Substitutions in an antibody Fv against a bacterial DUF5615 domain-containing protein

Target sequence: MKILFDEDVPWKLFRWFPHHDVQSVVGREWGGVKNGALLQLIEQEGFDVFLTGDKNMSDQQRLSGRPFAVLVLSAINWPVIRPHVSKRVAAIESSGPGTVTVVECGEFQKRRR

Starting Fv: VH: EVQLLESGGGLVQPGGSLRLSCAASGFTFSGYFMSWVRQAPGKGLELVSDILSDDYGTATYYSDSVKDRFTISRDDSKNTLYLQMNSLRAEDTAVYYCTVETDDDDVYWGQGTLVTVSS VL: DIQLTQSPSSLSASVGDRVTITCRASQSSSSSYGGEAHWYQQKPGKAPKLLIYRTSTLQSGVPSRFSGSGSGTDFTLTISSLQPEDFATYYCQHLGSGHLTFGGGTKVEIK

Structure prediction before any mutation:
């Protein structure tokens, strides 16, 4: 799959997709592009998945019918989501065009040493 | 502090095998991205293999130059990363480094262990 | 796969000079622009040391004369005023498209 990470997605998450083409809004120099124009770029560039922490993107009616899936992370703090990434990779990989899915990203972070 | 110590390097004949170990301390081993990176004498850095594991799954990556000959693994109870190297060739001669990327946006390197493949 | 072309392969400069090292990621036949880059310094007989995290973030303990910039396929490491301790080889590492590729290195020699 071709996957785009929004600016707020922890970049370390891309390491869990070694067999996919993962890119970022920052890496594409699309930082500051407004959401409407961004969705057009995602479609024009042939991305299969857009991954974001922006909860405004959870409005399925607005995003329905697009040729890509939108996945919304429920949390963007890396230590919170790190323990649960492998469970969510299959959900991301099975996502279909025109879908909007909220990905539950774990619970309160335990103290590390 | 994060510390990584590689061991298991040495002289081996072509076609032989070695197992490298990387003993890790100063962090919770599970869930972090760890790698083996090698450097042939006088040459640049080359990624060998990556491993990610959390409580639910594991993902691995191998460079084409080592695929099907090398196997990366880890033992969380011993806080140790491994590289099993089979069917060794002269071009595998290098210093092998263990690395880890931590939540602090740092990448830590061990001191390296030398592998020499020669008749 | 993405190949990294690091330029120059070596350079010689005086103390106080501004030094610029570039790293350019090639595209595969199906890839588009994307990714980030780390920068490393390696001194003889030592393991590499991370200088710049994710294109532009200076690591703790790294002198402010080091800076990184770029995006997409073009990345730059700059040393604003070269010091004698900056004699080393510098490597970029591309972070994108599911693989982590190192540049060929740039050896910096100080007169």
């Amino acid at each position: 799959m071709k996957i785009l990470f929004d600016e707020d997605v922890p970049w370390k998450l891309f390491r869990w997709f070694p067999h996919h083409d993962v890119q970022s809004v920052v890496g594409r120099e699309w930082g500051g592009v407004k959401n409407g124009a961004l969705l057009q770029l995602i479609e024009q560039e042939g991305f299969d998945v857009f991954l974001t922490g922006d909860k405004n993107m959870s409005d399925q009616q607005r995003l329905s019918g697009r040729p890509f899936a939108v996945l919304v992370l429920s949390a963007i703090n890396w230590p919170v989501i790190r323990p649960h990434v492998s469970k969510r990779v299959a959900a991301i990989e099975s996502s279909g065009p025109g879908t909007v899915t909220v990905v539950e990203c774990g619970e309160f972070q335990k103290r590390r040493r | 502090e994060v510390q990584l110590l590689e061991s298991g390097g040495g002289l081996v004949q072509p076609g032989g095998s070695l197992r490298l170990s990387c003993a890790a301390s100063g962090f919770t081993f599970s869930g972090y991205f760890m790698s083996w990176v090698r450097q042939a004498p006088g040459k640049g850095l080359e990624l060998v293999s990556d491993i990610l594991s959390d409580d639910y799954g594991t993902a691995t990556y191998y460079s084409d130059s080592v695929k099907d000959r090398f196997t990366i693994s880890r033992d969380d109870s011993k806080n140790t990363l491994y590289l099993q190297m089979n069917s060794l060739r002269a071009e595998d001669t290098a210093v092998y480094y263990c690395t880890v990327e931590t939540d602090d946006d740092d990448v830590y390197w061990g001191q390296g262990t030398l592998v020499t493949v020669s008749s | 796969d993405i190949q990294l072309t690091q330029s120059p392969s070596s350079l010689s400069a005086s103390v106080g000079d501004r030094v610029t090292i570039t790293c350019r990621a090639s595209q595969s036949s199906s890839s588009s622009y994307g990714g980030e880059a780390h920068w490393y310094q390696q001194k003889p007989g030592k393991a590499p040391k991370l200088l710049i995290y994710r294109t532009s973030t200076l690591q703790s303990g790294v002198p402010s004369r080091f800076s990184g910039s770029g995006s997409g396929t073009d990345f730059t490491l700059t040393i604003s005023s070269l010091q004698p301790e900056d004699f080393a080889t510098y490597y970029c590492q591309h972070l994108g498209s599911g693989h982590l590729t190192f540049g060929g290195g740039t050896k910096v020699e100080i007169k």

In the starting model, the heavy chain faced target K12, R15 and W16 and a largely helical stretch from W78 to K87. The light chain gathered around target W11 and reached along V22 to E29. All structures and binding effects here were computed, and only experiments could confirm them. Binder residues are marked heavy or light, unmarked residues belong to the target, and numbering is sequential along each chain.

1. Heavy L to W at position 52, with heavy G to T at position 57, outperformed the starting design in silico and became the working design. Heavy W52 lay against R15 and W16, as the leucine had, while heavy position 57 traded a backbone hydrogen bond to S86 for packing on W16. Fuller coverage of W16 may have helped, but neither substitution was tested alone.

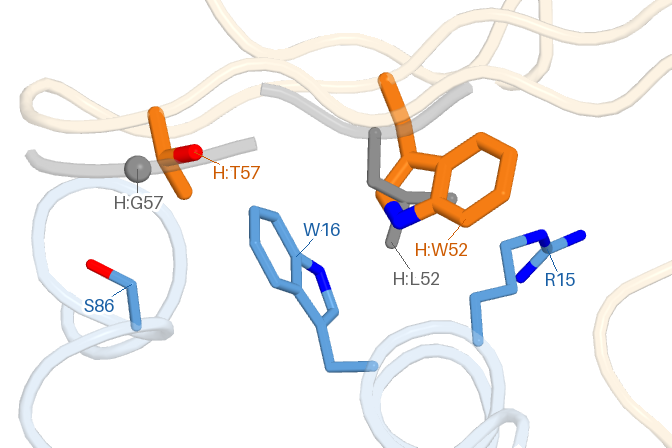
Heavy L to W at position 52 and G to T at position 57, with old side chains gray, new ones orange and target R15, W16 and S86 blue. Each close-up shows one of several predicted models, with close polar atoms joined by dashes; the text goes by what most predictions agree on, which may be fewer bonds.

2. Heavy G to D at position 31 and D to Q at position 54 together underperformed the working design. Heavy D31 gained a salt bridge with R82, but heavy Q54 lost the aspartate's packing and its hydrogen bonds to V85 and S86. A short carboxylate suits exposed backbone amides, and its loss probably outweighed the gain.

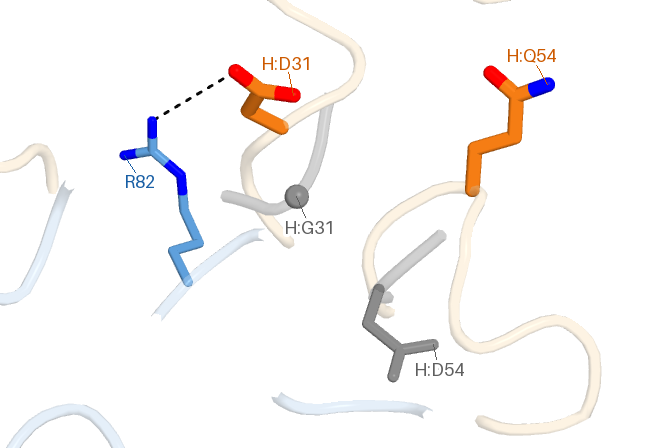
Heavy G to D at position 31 and D to Q at position 54, with target R82 and the old binder overlaid on the new pose.

3. With heavy W to L at position 52 and light Y to S at position 33, the design underperformed. Heavy L52 kept W16 but lost R15, and light S33 only grazed R28, where the tyrosine had packed. Aromatic rings stack well against arginine, so either loss could have mattered.

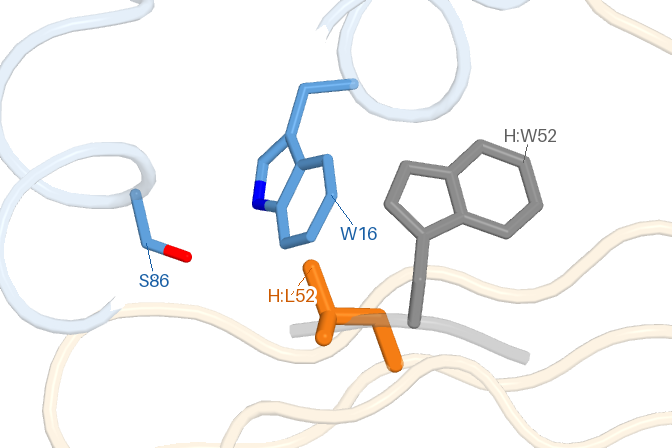
Heavy W to L at position 52, with target W16 and S86 and the old binder overlaid on the new pose.

4. Light E to M at position 36 and H to Y at position 99 roughly matched the working design and were not kept. Light position 36 lost a faint contact with W11, and light Y99 made an equally faint one with P18, so little changed at either side chain.

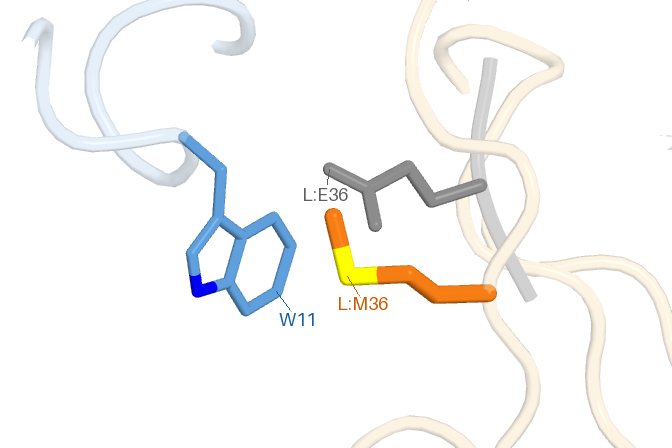
Light E to M at position 36, with target W11.

5. A single substitution, light T to I at position 55, outperformed the working design and was carried forward. The threonine had made no lasting contact, whereas the isoleucine just reached V26. A nonpolar side chain plausibly suited that valine, although so small a contact explained the result only partly.

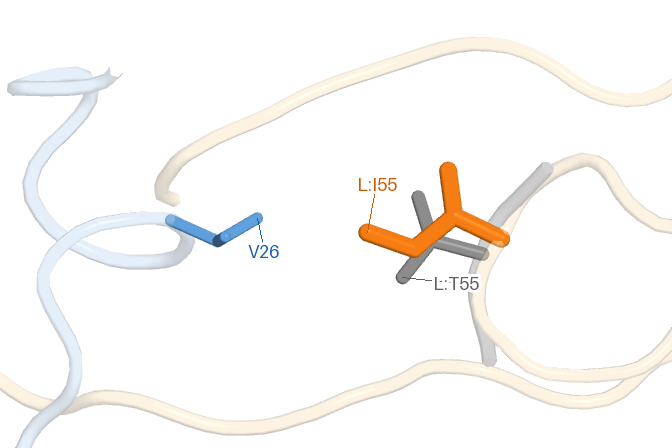
Light T to I at position 55, with target V26.

6. Heavy Y to L at position 32 and W to L at position 52, plus light Y to D at position 33 and I to T at position 55, underperformed in silico. The leucines kept their predecessors' partners, R82 for heavy L32 and R15 and W16 for heavy L52. Light position 33 remained peripheral, and light T55 lost V26. Undoing the previous gain probably contributed.

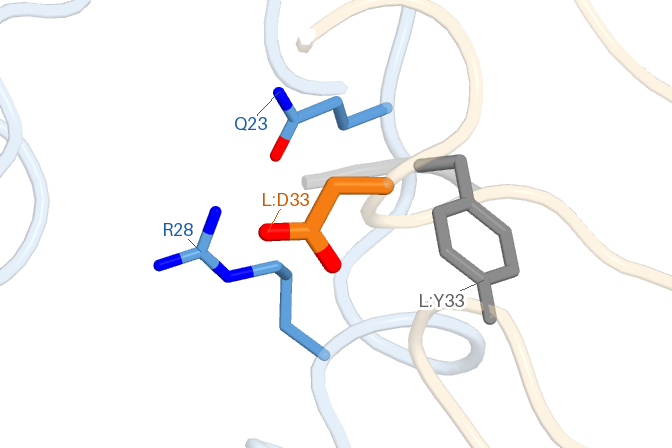
Light Y to D at position 33, with target Q23 and R28.

7. Heavy S to D at position 30, F to M at position 33 and V to D at position 107, with light G to A at position 96, outperformed the working design and replaced it. Heavy D30 kept a backbone hydrogen bond to R82, and heavy M33 still lay against R15. Heavy D107 made no stable contact, and light A96 only brushed the target. Elsewhere, heavy D50 gained a salt bridge with R15. Added negative charge may have suited this basic surface, but no substitution was isolated.

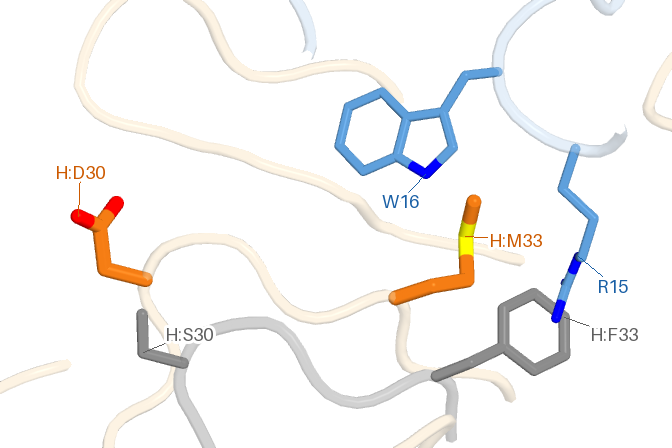
Heavy F to M at position 33 and S to D at position 30, with target R15 and W16.

8. Light L to G at position 100 underperformed. The leucine had rested against R15, which glycine, lacking a side chain, could not do. Heavy E101 also stopped packing there, suggesting that R15 was less well enclosed in this background.

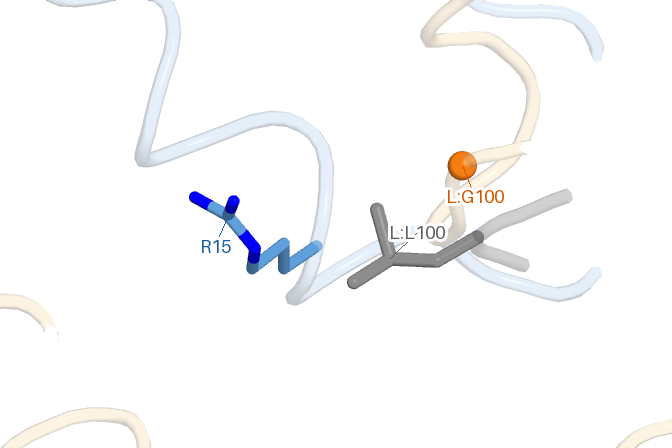
Light L to G at position 100, with target R15.

9. Pairing light S to G at position 31 with light R to T at position 54 gave a design that underperformed. Light position 31 stayed marginal. Light R54 had hydrogen-bonded to the E7 backbone and lain against W11, which the threonine scarcely reached. Lost length or charge was a plausible cause.

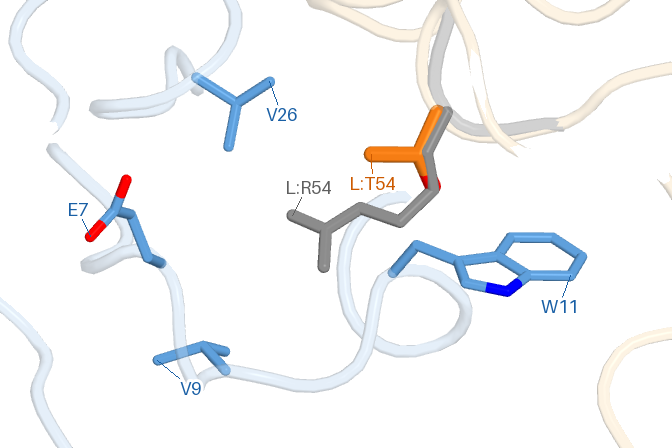
Light R to T at position 54, with target E7, V9, W11 and V26.

10. Heavy M to D at position 33 and E to Q at position 101, with light E to K at position 36 and G to L at position 98, underperformed by a wide margin. Previously, heavy M33 and heavy E101 had engaged R15, the latter through a salt bridge, while light E36 had hydrogen-bonded to S24 and light G98 to the F14 backbone. The new complex could not be modelled reliably, so the cause remained unresolved.

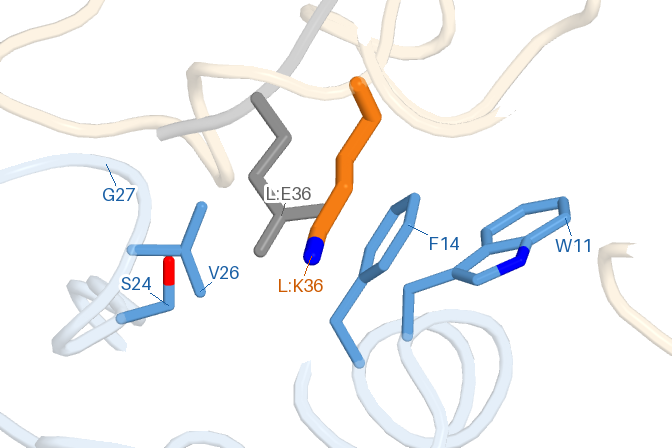
Light E to K at position 36, with target W11, F14, S24, V26 and G27.

11. Heavy Y to A at position 32, with light L to G at position 100, outperformed the working design in silico, and both were kept. Heavy A32 gave up the tyrosine's hydrogen bond and packing with R82, and light G100 only skimmed R15. However, heavy W52 regained R15, and heavy D54 and heavy D55 engaged P83. Since the glycine alone had underperformed in design 8, the alanine made the difference, perhaps by letting the neighbouring heavy loop settle closer.

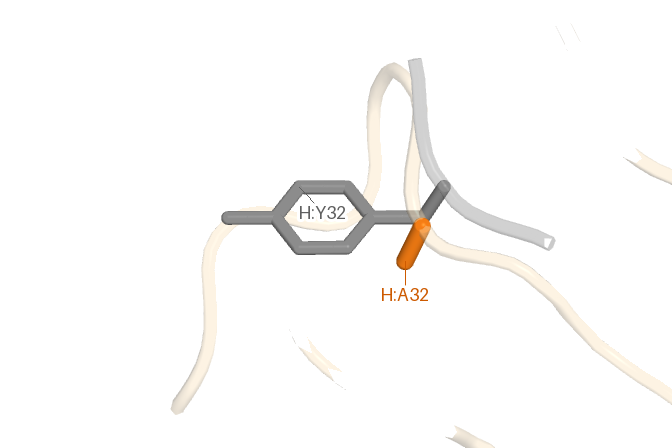
Heavy Y to A at position 32, with the old binder overlaid on the new pose and no target residue near enough to draw.

12. The design with heavy D to E at position 50 and Y to M at position 56 underperformed. Heavy E50 preserved the salt bridge with R15. Heavy M56 lay against S86 and K87 but lost the tyrosine's packing and hydrogen bond with H84. Methionine has neither ring nor hydroxyl, making it the likelier cause.

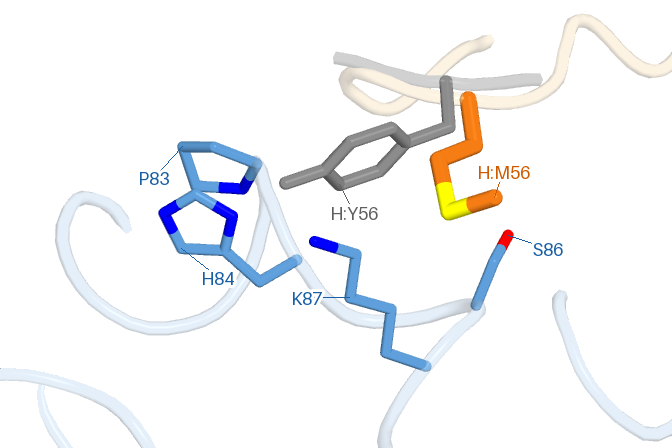
Heavy Y to M at position 56, with target P83, H84, S86 and K87.

13. Light G to S at position 34 and R to K at position 54 came out about level with the working design and were not adopted. Light K54 lost the arginine's contacts with V9 and W11, but light S34 now packed against W11. The glycine's backbone hydrogen bond with S24 passed to light Y33. These exchanges may have cancelled out.

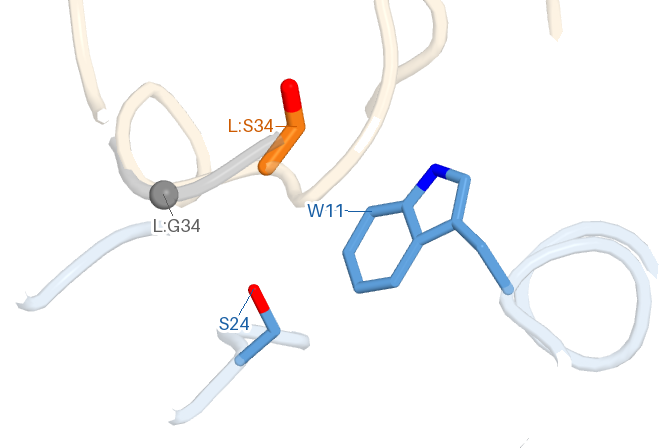
Light G to S at position 34, with target W11 and S24 and the old binder overlaid on the new pose.

14. Heavy D to K at position 103, with light G to N at position 98, greatly underperformed. Heavy D103 had formed a salt bridge with R82 and a hydrogen bond to W78, and the lysine kept neither. Light N98 lost the glycine's backbone hydrogen bond to R15. Placing positive charge near R82 was probably costly, though the two effects were not separated.

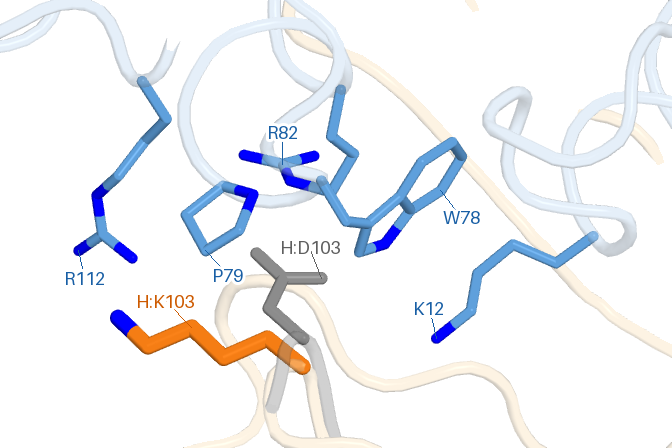
Heavy D to K at position 103, with target K12, W78, P79, R82 and R112.

15. Heavy W to L at position 52 and E to F at position 101, with light I to T at position 55 and A to S at position 96, underperformed in silico. Heavy L52 and light S96 kept the same partners. Heavy F101 lay against W11 instead of K12, and light T55 loosened the packing on V26. Losing an acid near K12 or nonpolar contact with V26 could have contributed.

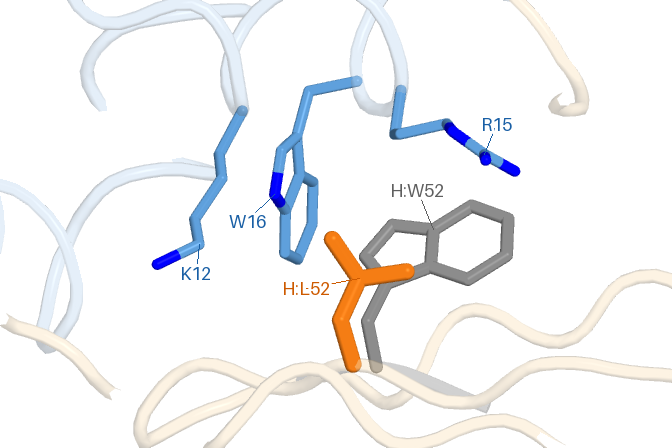
Heavy W to L at position 52, with target K12, R15 and W16.

Design 11 was the best overall and far outperformed the start in silico: VH: EVQLLESGGGLVQPGGSLRLSCAASGFTFDGAMMSWVRQAPGKGLELVSDIWSDDYTTATYYSDSVKDRFTISRDDSKNTLYLQMNSLRAEDTAVYYCTVETDDDDDYWGQGTLVTVSS VL: DIQLTQSPSSLSASVGDRVTITCRASQSSSSSYGGEAHWYQQKPGKAPKLLIYRISTLQSGVPSRFSGSGSGTDFTLTISSLQPEDFATYYCQHLASGHGTFGGGTKVEIK

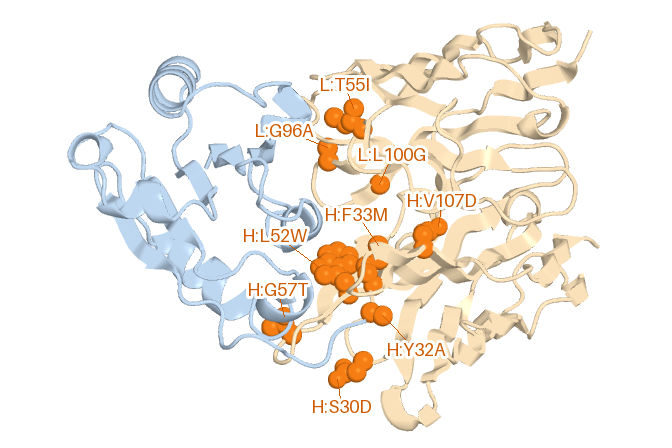
The final complex, with the target pale blue, the binder pale orange and side chains that differ from the start as orange spheres.

The predictions favored an acidic heavy chain against the target's basic residues, with heavy D50 at R15, heavy D103 at R82 and heavy D105 at K12. They also favored a short hydrogen-bond acceptor, heavy D54, at V85 and S86. Packing came from aromatic heavy W52 against R15 and W16, aromatic heavy Y56 against H84, and nonpolar light I55 against V26, while light E36, light R54 and light L95 surrounded W11. A small residue was preferred at heavy position 32, at least alongside light G100.

The predictions disfavored designs that removed the acids at heavy positions 54, 101 or 103, shrank heavy W52 or replaced light G98, although each of those changes came with others. Among single positions, the clearest evidence supported light I55 and heavy A32, and argued against light G100 on its own.